# Swapping side chains on a minibinder for a charged, greasy target face

The target is the asymmetrical bis(5'-nucleosyl)-tetraphosphatase from a Candidatus Woesearchaeota archaeon, an enzyme that hydrolyses dinucleoside tetraphosphates. The binder is a 90-residue minibinder. The site poses a mixed chemical problem. Target Arg25, Arg28, Arg97, Lys104 and Arg115 bring positive charge, and Glu103, Asp109 and Asp112 bring negative charge. Between them lie greasy or aromatic residues such as Phe23, Trp30, Ile98, Ile100, Tyr105 and Leu116. A binder must pair the charges without burying like against like, and still cover the greasy patches.

All structures and binding effects here are computed estimates, and only experiments could confirm them.

Target sequence: MERYETSVGAVVINSQNKILLIFQRKARYWEFPKGHMEGQEDELLTMDREVKEETGIKSYELIKGFRYEINYSFEDLEDVVHKRVIFYLIRTDDPIRICIEHEKYAWVDYEDALRLVKYDEQREVLKRVNDFLRNSAK

Starting design, the first incumbent: QIISSEEFKKFLKEGLVKIEDNKILVDKKLADSYEDNFAEALDSIFMLAVQYALGLDEEEVEEGEEGTFLTFDKEGDEYIFTVPNKKLKR

Predicted starting complex, target first:
């Protein structure tokens, strides 16, 4: 049986353009804050809720012109799950308070982020953000 | 776990890993030498350093000790894990 899931999250950068990563306690890997769309939420409402819940961020600047979607599939028991994850780009200097599902967090530059994340799809997101930020400086 | 307790103790003896106050400092060349296993190596060193400094085994650390929530940073020739609001034991 096939089912479809959509998650929304954000690449979070600070005023020094360092990237926020959070570390999944059980699975032990670095990721961006994200989570499932609920009910009738739109993408931005989902991103806002999930970022606030997972990082304790209270305020941020949504950076216009960035939206990036990744797609992948995996098997879950007898189902094939087709997962779509949408990332926005936000900027904040708020203190971080991670939730219990995450063990630690890091503000890292782009090169370190590439080496810390586990999956190629995460590296695609990082490359897109880096290219976007470089082009926007023109 | 890609780093044994014996390797970790060697890294401490050689100054490649250091535990100072609330910080775990890891030599950049050591960490970088793990190449594609960079993230896994840093996590292994972090877990062993917390176990060593707090006197806990890995099971106790995973049971949610508040002192294991921290930041990750880099300065000079070192990667630095900072354990907030706790001093690590020596």

## Trial 1: Ala39→Glu, Leu70→Arg, Tyr79→Leu

Problem: Ala39 sits in the binder's helix 3, Leu70 in strand 3 and Tyr79 in strand 4. Categorise the triple swap: affinity-enhancing, affinity-reducing or affinity-neutral.

Solution: Affinity-reducing, by a large predicted margin, so the starting design remains the incumbent. There, Ala39 rests against target Leu116, Leu70 lies on Lys104 while its backbone hydrogen-bonds with the backbone of Tyr105, and Tyr79 hydrogen-bonds to Arg115. With the swaps, the model settles on no reliable placement. One likely contributor is Arg70, which would bring positive charge towards Lys104, but the three swaps cannot be separated.

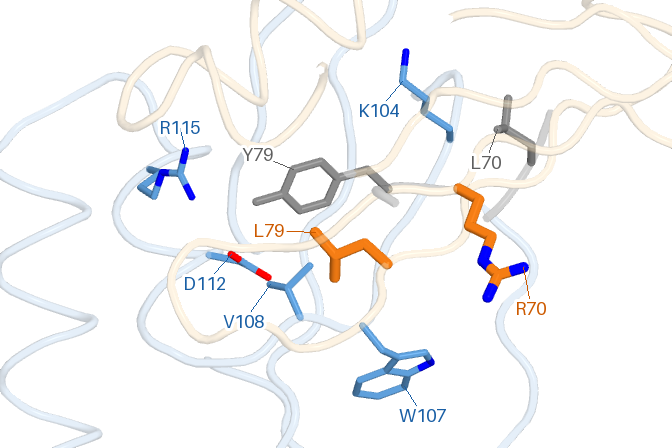
Leu70→Arg and Tyr79→Leu laid onto the earlier design's pose, with old side chains gray, new ones orange and target Lys104, Trp107, Val108, Asp112 and Arg115 blue. In every panel, a dashed line is a polar contact in that particular model; the text counts only contacts that most of the models share.

## Trial 2: Asp32→Glu, Leu42→Pro, Phe69→Tyr

Problem: Asp32 is in helix 2, Leu42 in helix 3 and Phe69 in a loop. Kindly say what you would expect these swaps to do to the strength of binding, if anything.

Solution: Probably weaken it, and severely, according to the prediction; the incumbent stands. In the incumbent, Asp32 forms a salt bridge with target Arg115, Leu42 only grazes Leu116, and Phe69 covers Ile98. The variant gives no trustworthy interface to compare. Proline generally fits poorly inside a helix, so Pro42 is a plausible culprit, though not a proven one.

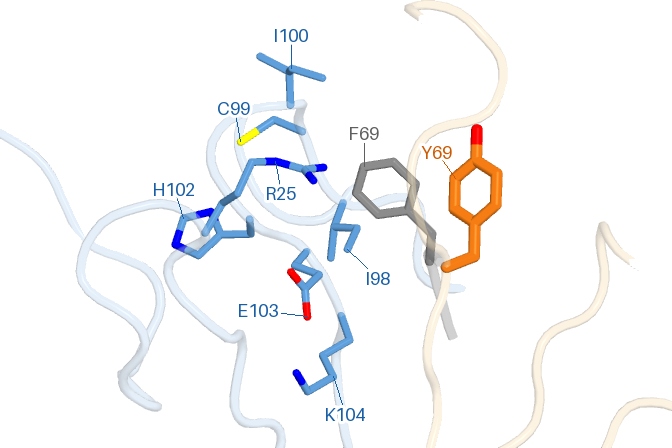
Phe69→Tyr laid onto the earlier design's pose, with target Arg25, Ile98, Cys99, Ile100, His102, Glu103 and Lys104.

## Trial 3: Asp43→His

Problem: Asp43 is in helix 3. Does the Asp43→His variant weaken or strengthen the association of the binder with the target?

Solution: It weakens it greatly, by prediction, and Asp43 stays in the incumbent. Asp43 touches target Phe23 and forms salt bridges with Arg28 and Lys104, at the cost of sitting near the like-charged Glu103. The contacts of His43 cannot be read with any confidence. Histidine lacks aspartate's firm negative charge, which probably costs the pairing with the two basic residues.

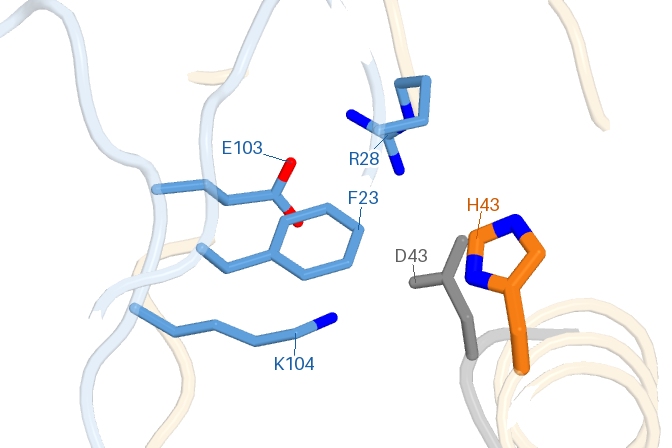
Asp43→His, with target Phe23, Arg28, Glu103 and Lys104.

## Trial 4: Asp43→Lys

Problem: The same helix 3 position now receives a positive charge. Asp43→Lys: keep or toss, binding-wise?

Solution: Toss; predicted binding is far worse than the incumbent's. Both salt bridges go, and Lys43 has only marginal contact with target Phe23 and Arg28. The whole pose shifts. Binder Thr68 now meets Lys104 and pairs backbone to backbone with Tyr105, and Leu70 moves from Lys104 to Ala106. Phe69 loses Ile98, and Thr71 loses Tyr105. The likely reason is charge: lysine is repelled by the residues that aspartate attracts.

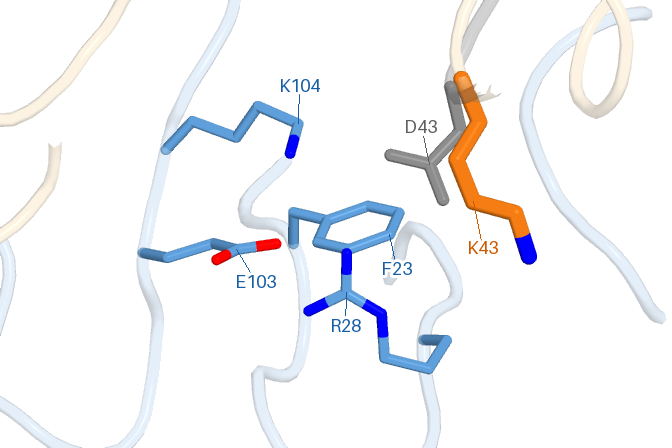
Asp43→Lys, with target Phe23, Arg28, Glu103 and Lys104.

## Trial 5: Asp43→Asn, Phe69→Ile, Tyr79→Glu

Problem: One swap falls in helix 3, one in the loop and one in strand 4. Briefly: this trio and binding?

Solution: It impairs binding badly, in the model's estimate, and the incumbent is unchanged. The swaps touch three working contacts: Asp43 with target Arg28 and Lys104, Phe69 with Ile98, and Tyr79 with Arg115. None of the replacements can be placed dependably. Asn43 is close to aspartate in size but neutral, so lost charge pairing may contribute; the shares of the other two are unknown.

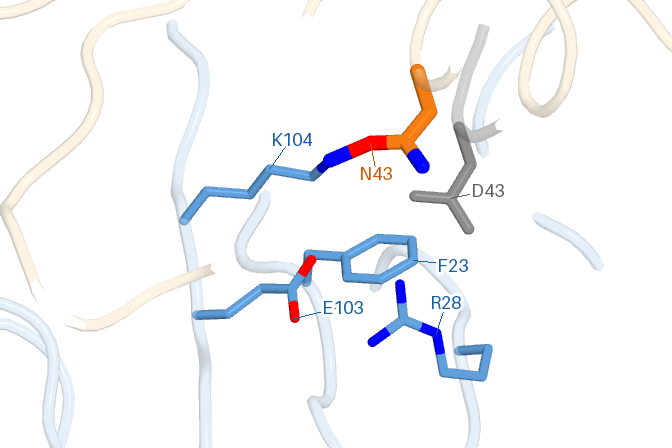
Asp43→Asn, with target Phe23, Arg28, Glu103 and Lys104.

## Trial 6: Phe38→Gly, Asp43→Glu, Thr71→Ile

Problem: Phe38 and Asp43 share helix 3, and Thr71 is in strand 3. Categorise this set: affinity-enhancing, affinity-reducing or affinity-neutral.

Solution: Affinity-reducing, with a large predicted loss against the incumbent. Phe38 normally covers target Arg115 and Leu116, and Thr71 lies against Tyr105. The variant's own contacts are too uncertain to read. Glu43 keeps the negative charge, so loss of charge cannot be the explanation here. Gly38 removes an entire aromatic side chain, which may matter more, but the trial does not isolate it.

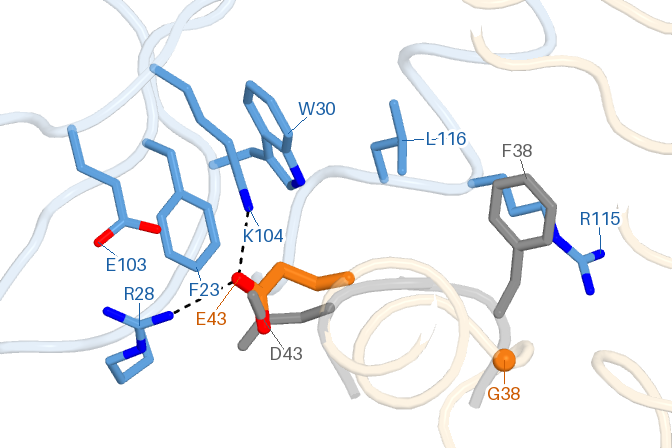
Asp43→Glu and Phe38→Gly, with target Phe23, Arg28, Trp30, Glu103, Lys104, Arg115 and Leu116.

## Trial 7: Asp43→Met

Problem: Position 43 in helix 3 now takes a greasy, uncharged side chain. Kindly say what you would expect Asp43→Met to do to the strength of binding, if anything.

Solution: Probably weaken it, again by a wide predicted margin, so the incumbent keeps Asp43. Methionine could in principle suit target Phe23, but it cannot form salt bridges with Arg28 and Lys104. No dependable pose emerges for it. The missing charge is the simplest explanation, and it also fits the single swaps to histidine and lysine.

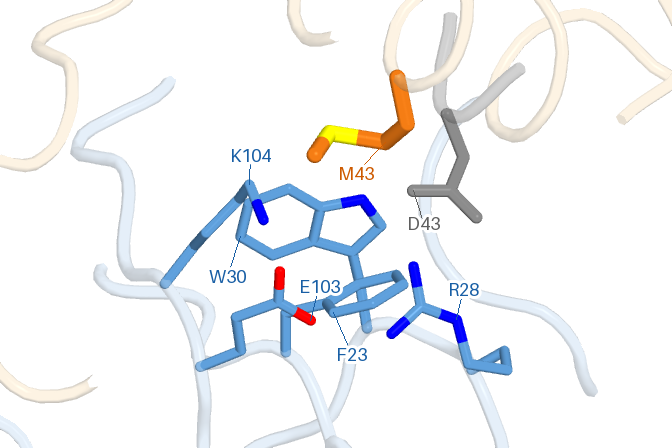
Asp43→Met, with target Phe23, Arg28, Trp30, Glu103 and Lys104.

## Trial 8: Ala39→Pro, Leu42→Asp, Phe46→Met

Problem: All three positions lie in helix 3. Does the Ala39→Pro, Leu42→Asp, Phe46→Met variant weaken or strengthen the association of the binder with the target?

Solution: It weakens it heavily, on the model's reckoning, and the incumbent survives. Ala39 rests against target Leu116, which Leu42 also brushes, while Phe46 makes slight contact with Glu103 and Lys104. After the swaps the interface cannot be modelled with assurance. Asp42 would put a charge near greasy Leu116, a possible part of the loss, but blame cannot be divided among the three.

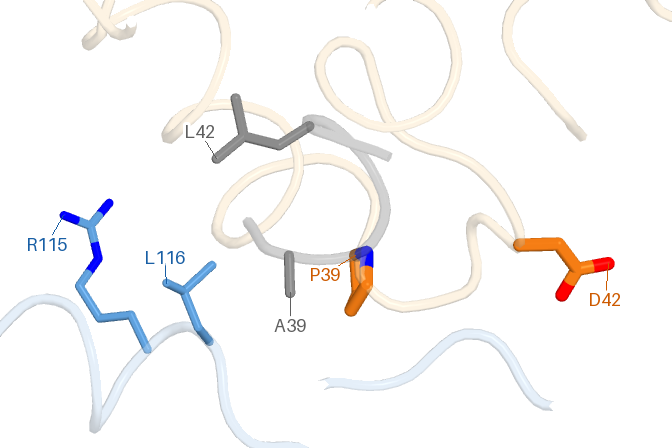
Leu42→Asp and Ala39→Pro laid onto the earlier design's pose, with target Arg115 and Leu116.

## Trial 9: Ser5→Glu

Problem: Ser5 is in helix 1. Ser5→Glu: keep or toss, binding-wise?

Solution: Keep; predicted binding improves, and the variant becomes the incumbent, carrying Glu5 forward. Neither Ser5 nor Glu5 makes a lasting contact with the target. The swap adds a negative charge away from the interface, and the contacts do not explain why that helps.

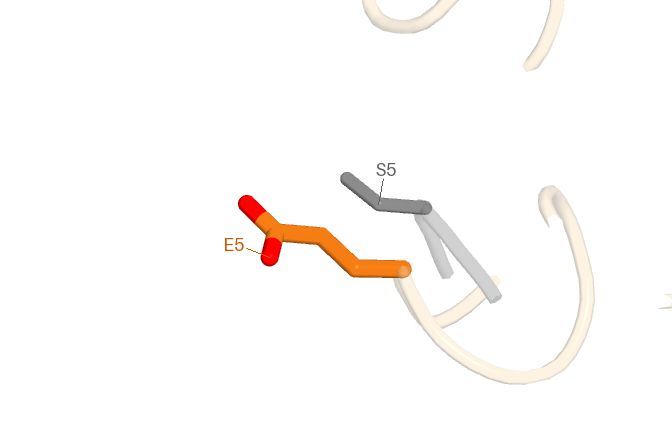
Ser5→Glu, with no target residue close enough to be drawn.

## Trial 10: Phe46→Val

Problem: Phe46 is in helix 3, and here it changes alone. Briefly: Phe46→Val and binding?

Solution: It impairs binding, by a clear predicted step, and the incumbent retains Phe46. Phe46 lies against target Glu103, whereas Val46 holds no lasting contact. Losses appear elsewhere too: Phe69 leaves Arg97, Phe72 leaves Trp30 and Phe81 leaves Lys104. Valine is smaller and not aromatic, so it probably reaches too little of the target.

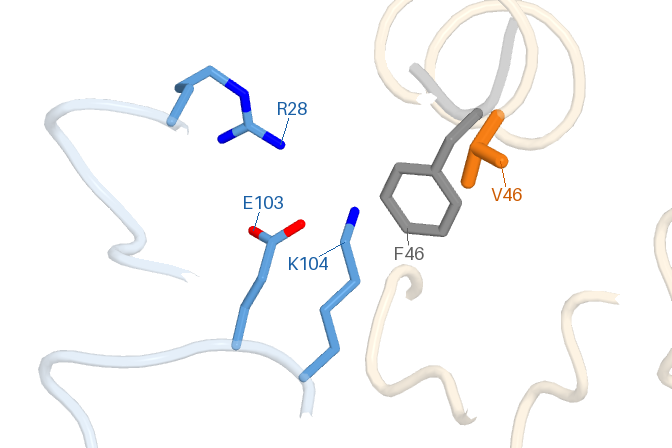
Phe46→Val, with target Arg28, Glu103 and Lys104.

## Trial 11: Asp43→Asn, Phe46→Leu, Lys74→Asn

Problem: Two swaps fall in helix 3 and one in strand 3. Categorise the combination: affinity-enhancing, affinity-reducing or affinity-neutral.

Solution: Affinity-reducing, and strongly so by prediction; the incumbent holds. It has Asp43 paired with target Arg28, Phe46 against Glu103, and Lys74 in salt bridges with Asp109 and Asp112. The variant yields no interface worth trusting. Both asparagines are neutral, so charge pairing on two sides of the site is probably lost, though Leu46 may add to the harm.

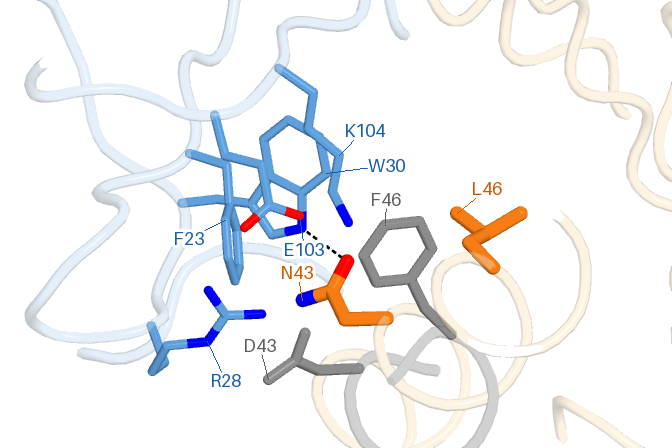
Asp43→Asn and Phe46→Leu, with target Phe23, Arg28, Trp30, Glu103 and Lys104.

## Trial 12: Phe38→Trp, Phe46→Glu, Tyr79→Thr

Problem: Positions 38 and 46 are in helix 3, and 79 is in strand 4. Kindly say what you would expect these swaps to do to the strength of binding, if anything.

Solution: Probably weaken it, with a large drop predicted from the incumbent, which stays. Phe38 covers target Arg115 and Leu116, Phe46 touches Glu103, and Tyr79 hydrogen-bonds to Arg115. Where the new side chains would sit is unclear. Glu46 would bring negative charge towards Glu103, a likely handicap, but Trp38 and Thr79 are not cleared.

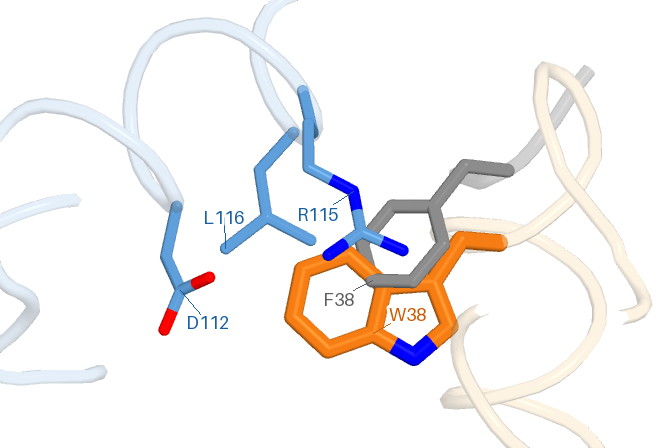
Phe38→Trp, with target Asp112, Arg115 and Leu116.

## Trial 13: Phe46→Tyr, Phe69→Gln, Leu70→Thr

Problem: One helix 3, one loop and one strand 3 residue become more polar together. Does this variant weaken or strengthen the association of the binder with the target?

Solution: It strengthens it, according to the prediction, and all three swaps join Glu5 in the new incumbent. Tyr46 stays against target Glu103. Gln69 keeps Arg97 and Ile98, gives up Tyr105, and gains a side-chain hydrogen bond to the backbone of Ile98. Thr70 preserves both the contact with Lys104 and the backbone pairing with Tyr105. Added polarity may suit this mixed surface, but no single swap can claim the gain.

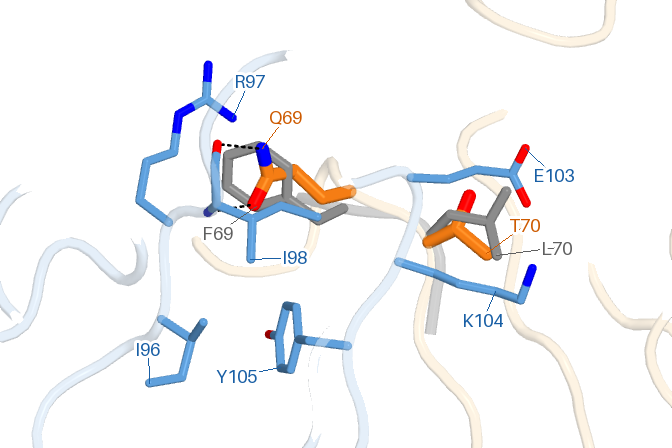
Phe69→Gln and Leu70→Thr, with target Ile96, Arg97, Ile98, Glu103, Lys104 and Tyr105.

## Trial 14: Met47→Leu

Problem: Met47 is in helix 3. Met47→Leu: keep or toss, binding-wise?

Solution: Either; predicted binding is about the same, and the incumbent keeps Met47. Both side chains lie against target Arg28. They are similarly sized and uncharged, which probably makes them interchangeable here.

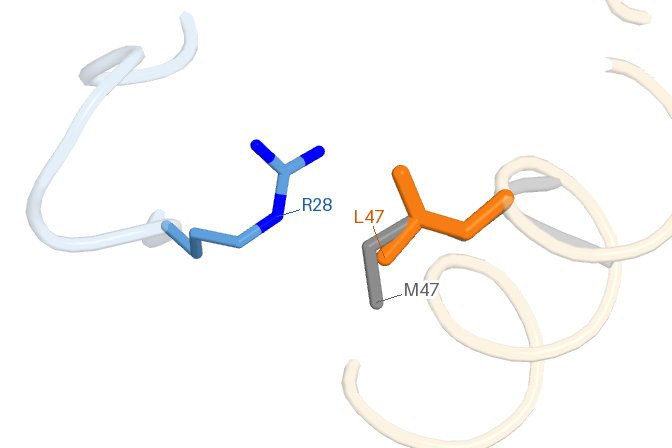
Met47→Leu, with target Arg28.

## Trial 15: Lys9→Glu, Gly64→Phe, Glu65→Leu

Problem: Lys9 is in helix 1, and Gly64 and Glu65 are in helix 4. Briefly: this trio and binding?

Solution: It improves binding, in the model's estimate, and all three swaps enter the incumbent. Positions 9 and 64 have no lasting target contact before or after. Glu65 has none either, but Leu65 lies against target Glu103. Nearby, Tyr46 gains a hydrogen bond to Glu103 and contact with Lys104, Glu66 reaches Ile100, and Asp43 no longer sits close to Glu103. Replacing Glu65 removes a negative charge near Glu103, which may help, but the trio's gain cannot be apportioned.

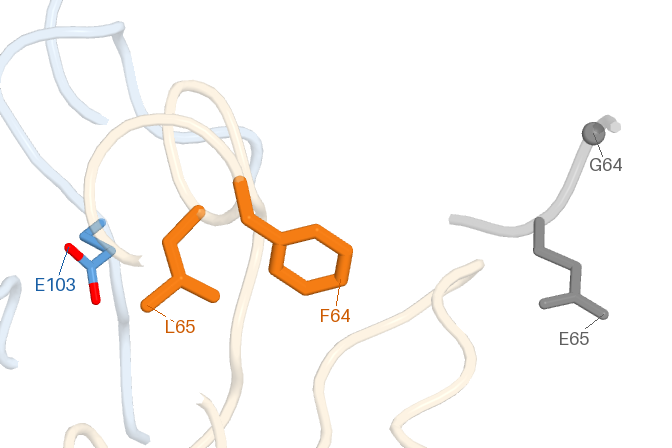
Glu65→Leu and Gly64→Phe, with the old binder laid onto the new pose and target Glu103.

## Trial 16: Asp32→Glu, Phe38→Asp, Thr70→Lys

Problem: These swaps fall in helix 2, helix 3 and strand 3. Categorise them together: affinity-enhancing, affinity-reducing or affinity-neutral.

Solution: Affinity-reducing, with a large predicted penalty, so the incumbent is untouched. It relies on Asp32 pairing with target Arg115, Phe38 covering Arg115 and Leu116, and Thr70 lying on Lys104 while its backbone bonds with those of Glu103 and Tyr105. The variant has no well-defined pose. Lys70 would set positive charge near Lys104, as Arg70 would have done, but it is only one suspect of three.

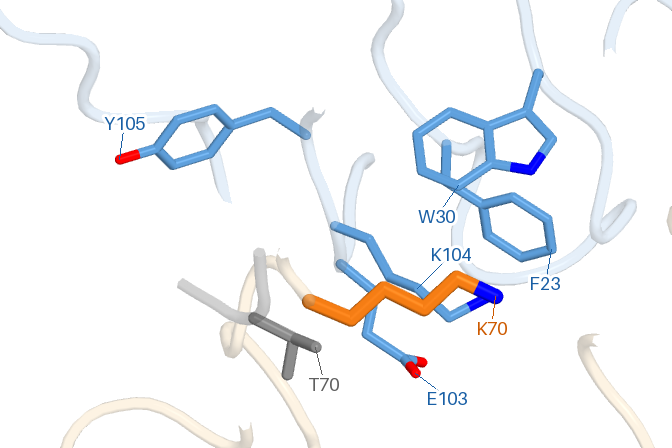
Thr70→Lys laid onto the earlier design's pose, with target Phe23, Trp30, Glu103, Lys104 and Tyr105.

## Trial 17: Leu65→Asn

Problem: Position 65 in helix 4 is now tested alone. Kindly say what you would expect Leu65→Asn to do to the strength of binding, if anything.

Solution: Probably nothing; the prediction is level with the incumbent, which keeps Leu65. Asn65 still touches target Glu103 and adds a hydrogen bond to it, and the backbone of Gln69 pairs with that of Glu103. Against this, Tyr46 loses its hydrogen bond and its contact with Glu103, and Asp43 again sits near that like charge. The gains and losses plausibly offset each other.

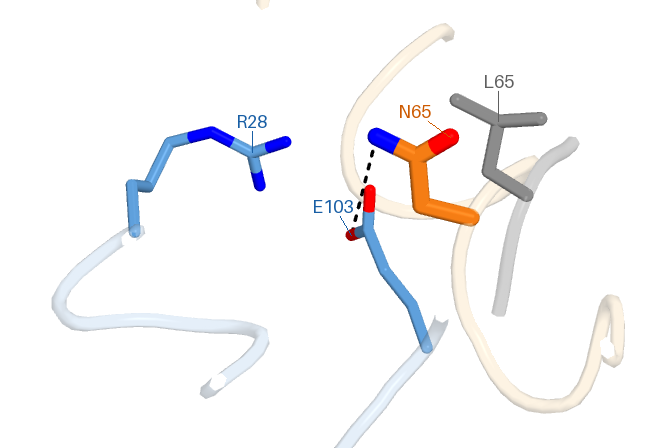
Leu65→Asn, with target Arg28 and Glu103.

## Trial 18: Met47→Leu, Val61→Gly, Gln69→Glu

Problem: The positions are in helix 3, helix 4 and the loop. Does this variant weaken or strengthen the association of the binder with the target?

Solution: It does neither, by prediction, and the incumbent remains. Leu47 still lies against target Arg28, and position 61 has no lasting contact either way. Glu69 keeps Arg97, Ile98 and the hydrogen bond to the backbone of Ile98, then adds a salt bridge with Arg97 and contact with Tyr105. Glu66, however, loses Ile100. That loss may offset the new charge pairing, though the contacts do not settle it.

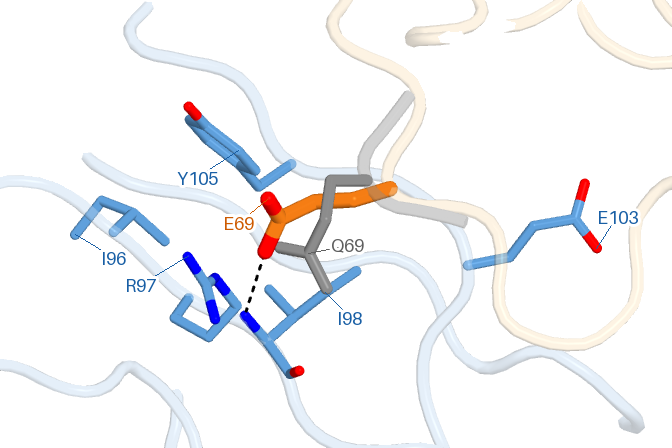
Gln69→Glu, with target Ile96, Arg97, Ile98, Glu103 and Tyr105.

## The overall best design

The best design is the incumbent set in Trial 15. It carries Ser5→Glu, Lys9→Glu, Phe46→Tyr, Gly64→Phe, Glu65→Leu, Phe69→Gln and Leu70→Thr, and is predicted to bind far better than the starting design.

Final sequence: QIISEEEFEKFLKEGLVKIEDNKILVDKKLADSYEDNFAEALDSIYMLAVQYALGLDEEEVEEFLEGTQTTFDKEGDEYIFTVPNKKLKR

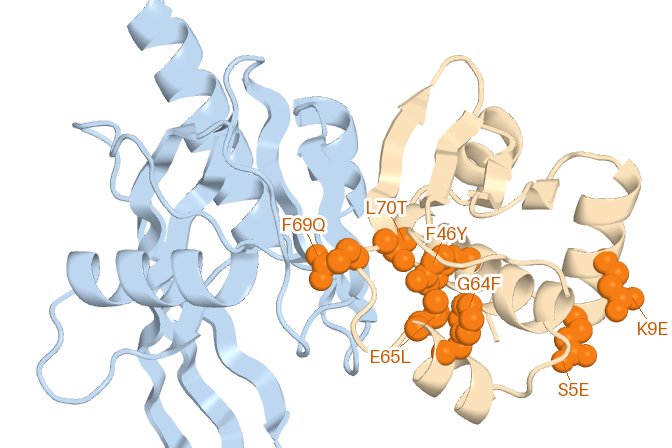
The whole final complex, with the target pale blue, the binder pale orange and the side chains that differ from the start shown as orange spheres.

## What this target wants from a binder

The predictions favor a negative charge at binder position 43, facing target Arg28 and Lys104. Histidine, lysine and methionine each fail there alone. Asparagine and glutamate fail only in company, so whether glutamate could serve is open.

At position 46 they favor a large aromatic side chain beside Glu103. Valine alone is worse, and tyrosine arrives within an improving trio. At position 70, threonine is accepted beside Lys104, while both sets containing a positive charge there fail. Position 69 tolerates polar glutamine or glutamate near Arg97 and Ile98.

Asp32 and Tyr79 at Arg115, Phe38 over Arg115 and Leu116, Ala39 against Leu116, and Lys74 facing Asp109 and Asp112 all look worth keeping. Every change to them fails, but always alongside other swaps, so the evidence is indirect. Position 47 accepts methionine or leucine, and position 65 leucine or asparagine.

The things to avoid are like charges facing each other, lost charge pairs and, more tentatively, proline in helix 3. Glutamates at positions 5 and 9 belong to the best design, but only the first is supported by its own trial, and no contact explains it.